# Reading an antibody interface with an MbtH-like protein, one edit at a time

The target is a putative MbtH-like protein, a small bacterial protein. The site of interest pairs an acidic helix with neighbouring strands and loops rich in nonpolar and aromatic side chains.

Target sequence: MSTREHTAGPRVQVVVNHEEQYSIWPADREPPAGWTPVGVAGPEEECLDWIEAHWTDLRPLSLRRAMGAERVAAP

The binder is an antibody Fv, and it starts as: VH: EVQLVQSGAEVKKPGSSVKVSCKASGGNFREDAISWVRQAPGQGLEWMGGIELVLGTTNYAQKFQGRVTITADESTSTAYMELSSLRSEDTAVYYCARALFQEIGEPSWGQGTLVTVSS VL: NFMLTQPHSVSESPGKTVTISCTRSSGSITDSTVYWYQQRPGSAPTTVIYRNSRRASGVPDRFSGSIDSSSNSASLTISGLKTEDEADYYCQSKDSSVRELVFGGGTKLTVL

Folding the sequences together gives this model.
Amino acid sequence: MSTREHTAGPRVQVVVNHEEQYSIWPADREPPAGWTPVGVAGPEEECLDWIEAHWTDLRPLSLRRAMGAERVAAP
Amino acid sequence: EVQLVQSGAEVKKPGSSVKVSCKASGGNFREDAISWVRQAPGQGLEWMGGIELVLGTTNYAQKFQGRVTITADESTSTAYMELSSLRSEDTAVYYCARALFQEIGEPSWGQGTLVTVSS
Amino acid sequence: NFMLTQPHSVSESPGKTVTISCTRSSGSITDSTVYWYQQRPGSAPTTVIYRNSRRASGVPDRFSGSIDSSSNSASLTISGLKTEDEADYYCQSKDSSVRELVFGGGTKLTVL
Repeated sequence: MSTREHTAGPRVQVVVNHEEQYSIWPADREPPAGWTPVGVAGPEEECLDWIEAHWTDLRPLSLRRAMGAERVAAP
Repeated sequence: EVQLVQSGAEVKKPGSSVKVSCKASGGNFREDAISWVRQAPGQGLEWMGGIELVLGTTNYAQKFQGRVTITADESTSTAYMELSSLRSEDTAVYYCARALFQEIGEPSWGQGTLVTVSS
Repeated sequence: NFMLTQPHSVSESPGKTVTISCTRSSGSITDSTVYWYQQRPGSAPTTVIYRNSRRASGVPDRFSGSIDSSSNSASLTISGLKTEDEADYYCQSKDSSVRELVFGGGTKLTVL
């Protein structure tokens, strides 16, 4: 139904910072400084499902690099 | 595992302020979101406001805008809620609740802090 | 803002099933995830259901959460009722546009 489709449109978006930490943000607003859209938007539960599936090492990137846990890809 | 320990009960006079603390343990790798929720005797749960530390944002329920201030000290993993211009209807148990980063996991609740405002 | 409306009280016999509703007054219930909390007398709330239907740690599988878009509501269903289930139950959602939490008014469950 068009009313449901209209109300079910993107409500939040997934954003990421330079430490590879994820958050949700209102879909119709610019993310806060330091956060960039990943290109995923929709109902909050779907965005949280996406974050859970893609953010598996919760440590900030800078900490991962300091501990030697992250390998830098290619040359 | 997240644990929240709140400061002890307080008795206050009308017109004064109260500041309740909520110390969190665990989760150095996650963005903390701390909410403050109160419950007057015999009443339901009422959200007052919250702070999201990594985003650096603080949000307040309209009812409390101008009277409540929520802050955090990241070095001690402690959130604070200060309520000013106290009235007798502010007598309640005040809870903090911590959501895991972006509410992926289940929230955890502090034990509650009774604030009594007596005239 | 929207409101979440719950029945003030429900009661049912041990071994039976009860459903507690949580109806959103404006906008869609699917806009944000729904949480359910249990509060026994004199105790802090504890989480029963998070993110619509996920059970919190230690919560028996006789507790379940669901969403019904057509009635714009969430439900907490407790099957095989036990006397220890007697408590107040609250639903909670979020107004994502202003990043504010909204609690339902609470439901007192009596197990007779």

Binder residues carry H: for the heavy chain or L: for the light chain, and residues without a prefix belong to the target. Numbering runs sequentially along each chain. The target's helix presents E44, E45, D49 and E52 alongside L48 and I51, while its strands and loops contribute V12, Q21, S23, I24, W25, W35 and W55.

Each step ranks a variant against the current lead, the best design up to that point. All structures and binding effects here come from computation, not from measurement.

## Step 1: L:R51T

First comes L:R51T, in CDR-L2, and the predicted call is reduced binding. L:R51 rests against E45 and L48 and forms salt bridges with E45, D49 and E52. Threonine has neither the charge nor the reach for that job, which probably explains the loss, although the variant yields no reliable bound structure to inspect. The starting design remains the current lead.

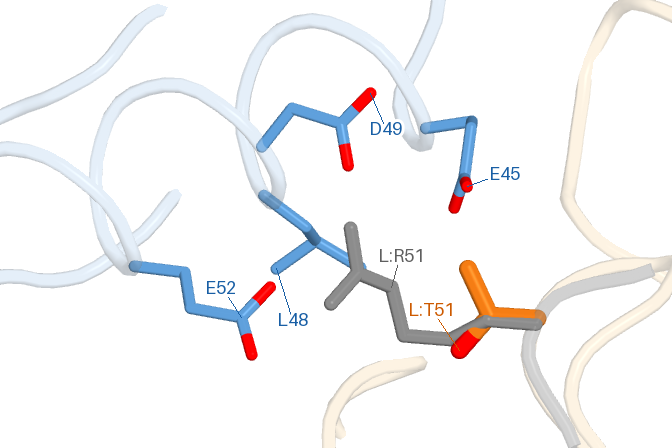
L:R51T overlaid on the earlier pose, with the old side chain in gray, the new one in orange, and target residues E45, L48, D49 and E52 in blue. Each close-up shows one of several predicted models, with close polar atoms joined by dashes; the text follows the consensus of the predictions, so the two can differ.

## Step 2: L:T33R

Owing to L:T33R, in CDR-L1, the complex is predicted to weaken. L:T33 hydrogen bonds to E44 and nestles against E44 and E45. Arginine might seem a natural partner for these glutamates, but the variant cannot be placed on the target with confidence. A long side chain may simply not fit so close to the helix, and threonine stays.

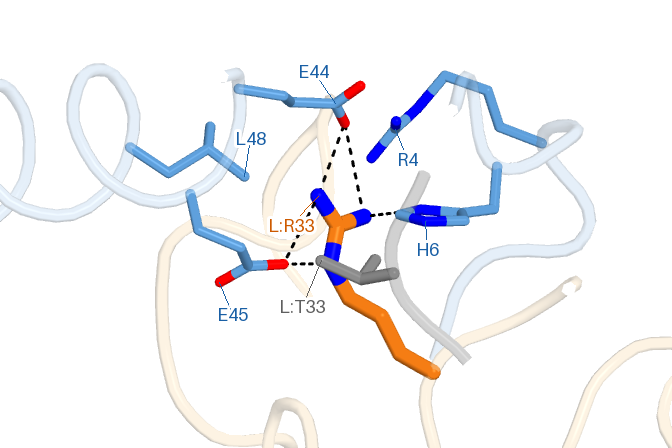
L:T33R with target residues R4, H6, E44, E45 and L48.

## Step 3: H:I104N

Introducing H:I104N into CDR-H3 leaves predicted affinity about unchanged. Isoleucine lies against I51 and E52, whereas the polar asparagine only grazes those residues and L48.

Elsewhere, H:T57 meets W25, L:S97 meets P10, and L:D31 gains a backbone-to-backbone hydrogen bond with E44, while L:T33 loses its packing against E44. These gains and losses may roughly cancel. The edit is not carried forward.

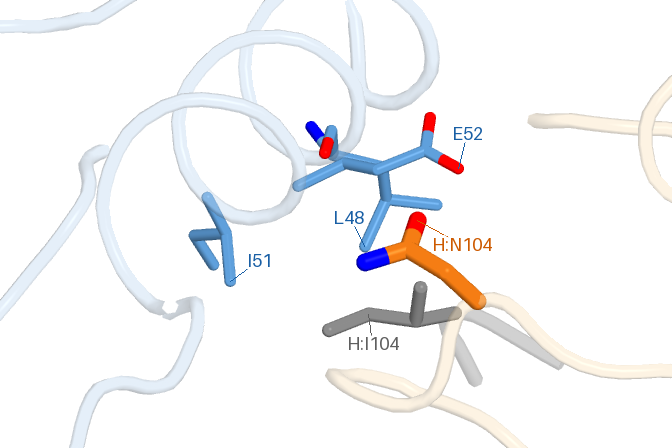
H:I104N with target residues L48, I51 and E52.

## Step 4: L:T33P

After L:T33P, the binder is expected to roughly match the current lead in affinity. Proline lacks the hydroxyl that threonine offers E44, and it makes no lasting contact with the target. The binder also adopts a different pose, so the tie may reflect another way of sitting on the target. The starting design keeps its place.

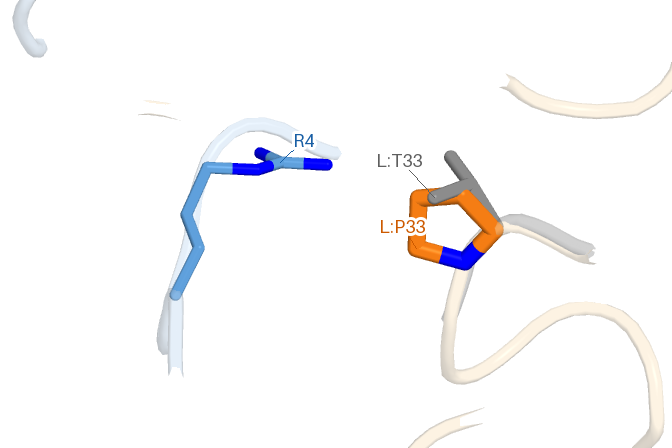
L:T33P near target residue R4, with the old binder overlaid on the new pose.

## Step 5: L:R51N

Binding after L:R51N is predicted to be weaker. Asparagine can form hydrogen bonds, but it is short and neutral, an unlikely substitute for arginine's salt bridges to E45, D49 and E52. No dependable pose emerges, and the edit is dropped.

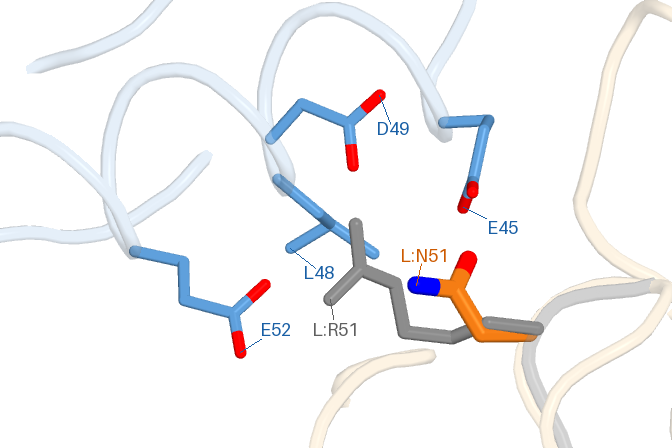
L:R51N overlaid on the earlier pose, beside target residues E45, L48, D49 and E52.

## Step 6: L:R51K

Next is L:R51K, where the prediction is reduced binding. Lysine keeps the positive charge, yet the variant's placement is uncertain. Charge alone therefore seems insufficient. Arginine's broad, flat guanidinium group can engage several carboxylates at once, which lysine's single amino group may struggle to do. Arginine stays.

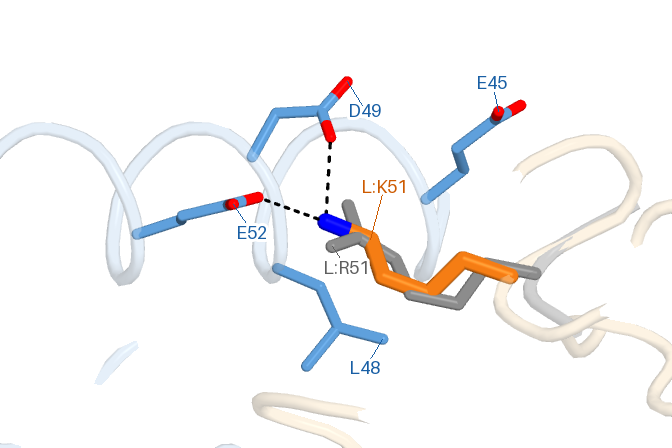
L:R51K with target residues E45, L48, D49 and E52.

## Step 7: H:E31L

With H:E31L, in CDR-H1, the modelled complex strengthens. The glutamate has no consistent partner on the target, while leucine settles against W55. A nonpolar side chain suits a tryptophan ring, and shedding a negative charge may also help against an acidic target.

Other contacts appear too: H:T57 with W25, L:R99 with P26, and a hydrogen bond between the backbones of L:D31 and E44. This variant becomes the current lead.

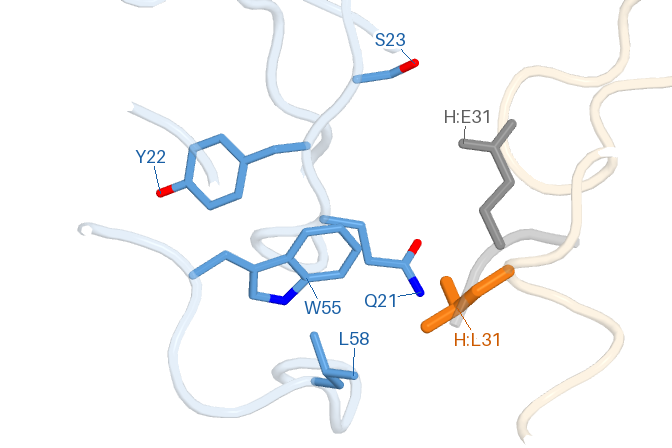
H:E31L with target residues Q21, Y22, S23, W55 and L58.

## Step 8: L:R51A

Introducing L:R51A into the new lead sharply decreases its predicted affinity. Alanine's methyl group can form none of arginine's salt bridges and offers little to pack against E45 and L48. The variant has no trustworthy pose, consistent with the loss of an anchor on the helix. The current lead is unchanged.

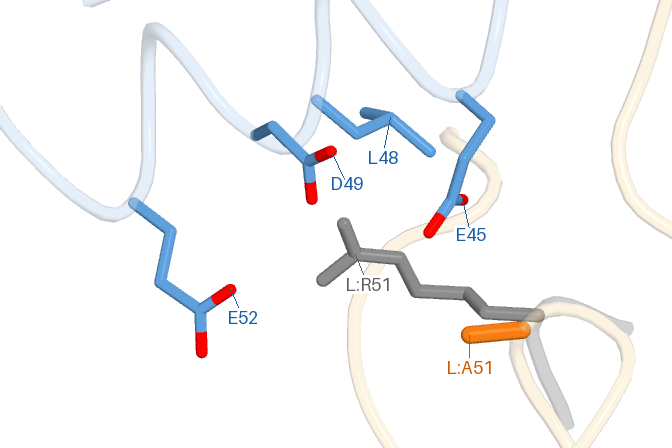
L:R51A overlaid on the earlier pose, beside target residues E45, L48, D49 and E52.

## Step 9: H:L31M

After H:L31M, the binder is expected to lose affinity relative to the current lead. Methionine is also nonpolar, but it does not hold leucine's contact with W55. The H:T57 contact with W25 and the backbone bond from L:D31 to E44 disappear as well, although L:S32 gains a hydrogen bond to E44. Leucine's branched, less flexible shape may fit the ring better, and it is retained.

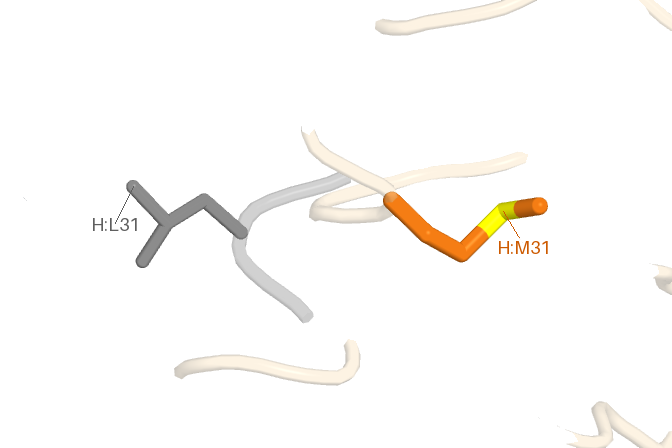
H:L31M with the old binder overlaid on the new pose, and no target residue near enough to draw.

## Step 10: L:T33N

Computed binding after L:T33N is much weaker. Asparagine is polar and only modestly larger than threonine, yet no convincing bound arrangement results. Threonine's compact pairing of a hydroxyl and a methyl group probably matches E44 and E45 in a way an amide cannot. The edit is set aside.

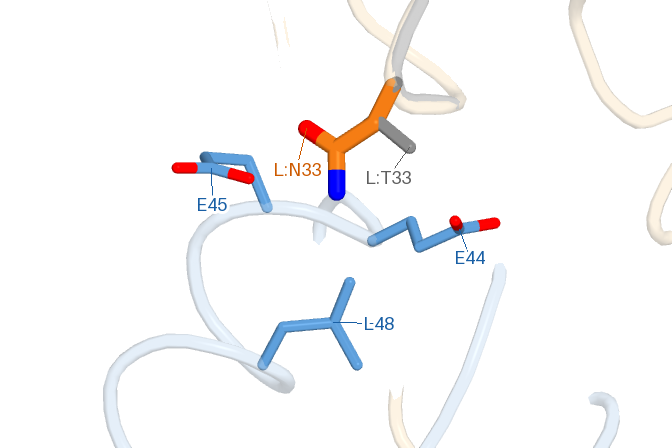
L:T33N overlaid on the earlier pose, beside target residues E44, E45 and L48.

## Step 11: L:T33R

L:T33R returns, now in the design carrying H:E31L, and the predicted call is greatly reduced binding. Once more, giving up threonine's close fit against E44 and E45 leaves the pose unresolved. The heavy chain's contact with W55 apparently cannot compensate, so the current lead stands.

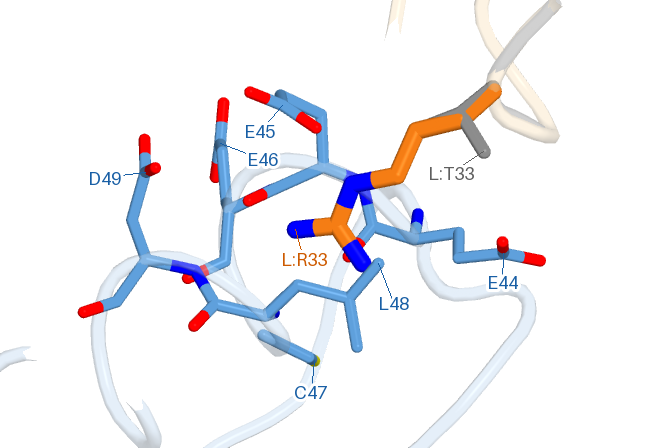
L:T33R overlaid on the earlier pose, beside target residues E44 through D49.

## Step 12: L:S96Y

Owing to L:S96Y, in CDR-L3, the complex is predicted to strengthen. In the current lead, serine only brushes V12, P26 and E44. Tyrosine reaches further, packing against V12, I24 and E44 and hydrogen bonding to E44. A ring tipped with a hydroxyl seems well suited to this spot, where nonpolar strand residues meet the acidic helix.

L:T33 also gains a backbone hydrogen bond to E44, while H:I104 loses a contact with L48. The variant, carrying H:E31L + L:S96Y, becomes the current lead.

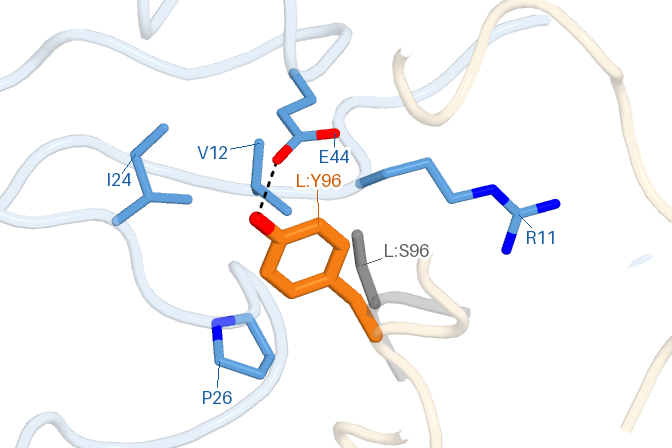
L:S96Y with target residues R11, V12, I24, P26 and E44.

## Step 13: L:T33F

Introducing L:T33F greatly decreases the binder's computed affinity. Threonine now has both a backbone and a side-chain hydrogen bond with E44, besides its packing on the helix. Phenylalanine removes the hydroxyl and adds a bulky ring. Crowding is a plausible cause, though there is no reliable pose to confirm it. Threonine is kept.

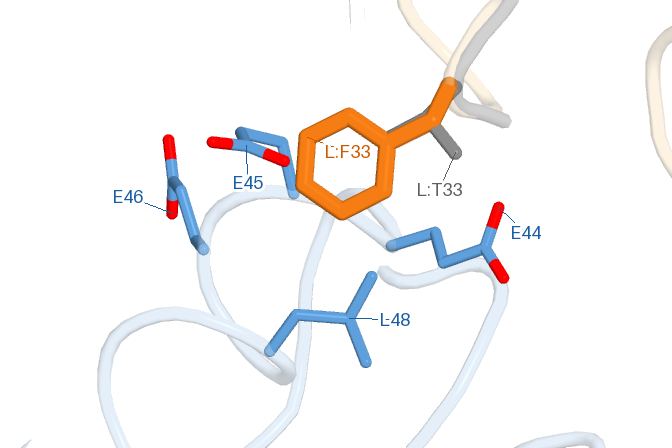
L:T33F overlaid on the earlier pose, beside target residues E44, E45, E46 and L48.

## Step 14: H:T57I

After H:T57I, in CDR-H2, the binder is expected to gain affinity over the current lead. Threonine at this stage makes only glancing contact with W25, and isoleucine does the same, so the local contacts do not explain the result.

The benefit may be indirect. H:L31 picks up Q21, H:I104 regains L48, and L:R99 hydrogen bonds to the backbone of I24. Meanwhile H:L55 loses contact with W25, and L:R99 with P26. The edit joins the current lead.

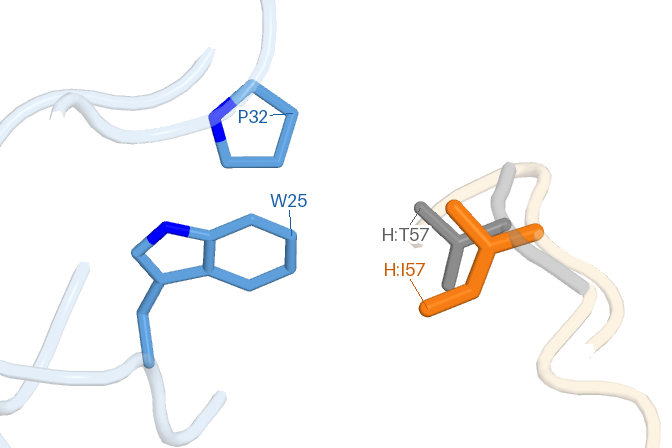
H:T57I with target residues W25 and P32.

## Step 15: H:L55Q

Binding after H:L55Q, also in CDR-H2, is predicted to be much weaker. Leucine sits against S23 and W35. Glutamine still touches W35 and hydrogen bonds to S23, but CDR-H3 loses the packing of H:F101 on L58 and of H:I104 on I51.

Some changes look helpful: L:K94 gains a salt bridge with E44, and H:E103 no longer sits close to that like charge. They appear not to make up for the lost packing and a more polar neighbour for W35. Leucine stays.

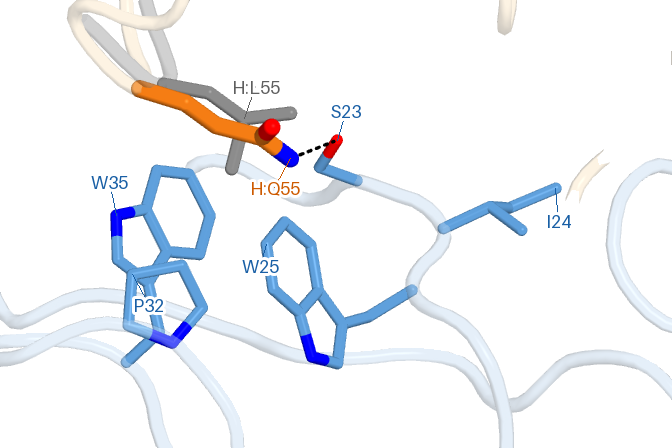
H:L55Q with target residues S23, I24, W25, P32 and W35.

## What this target wants from a binder

The best design of the series carries H:E31L + H:T57I + L:S96Y. It ranks far above the start in predicted binding, and its interface is modelled with confidence.

Final sequence: VH: EVQLVQSGAEVKKPGSSVKVSCKASGGNFRLDAISWVRQAPGQGLEWMGGIELVLGITNYAQKFQGRVTITADESTSTAYMELSSLRSEDTAVYYCARALFQEIGEPSWGQGTLVTVSS VL: NFMLTQPHSVSESPGKTVTISCTRSSGSITDSTVYWYQQRPGSAPTTVIYRNSRRASGVPDRFSGSIDSSSNSASLTISGLKTEDEADYYCQSKDYSVRELVFGGGTKLTVL

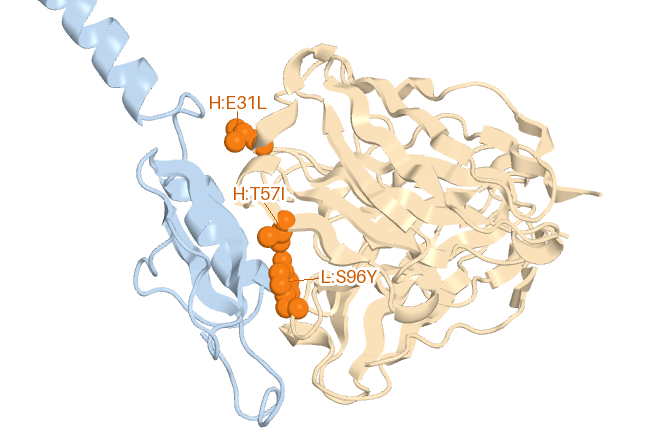
The whole final complex, with the target in pale blue, the binder in pale orange, and side chains that differ from the start as orange spheres.

Along the acidic helix, the predictions favor arginine at L:51, which joins L:R54 in salt bridges to E45, D49 and E52. They also favor a compact threonine at L:33, hydrogen bonded to E44, and a tyrosine at L:96 that links E44 to the nonpolar V12 and I24.

Around the target's tryptophans, they favor branched nonpolar side chains: leucine at H:31 against W55, leucine at H:55 against W35, and isoleucine at H:57 near W25, though the reason for that last preference is unclear. H:I104 packs on the helix but seems less demanding, since asparagine ranks about the same in the starting design.

The predictions argue against replacing L:R51, even with lysine, and against arginine, asparagine or phenylalanine at L:33, where proline ties but comes with a different pose. They also disfavor methionine or glutamate at H:31 and glutamine at H:55. At this site, matching charge or hydrophobicity appears to be only part of the job, because the side chain's shape has to fit too.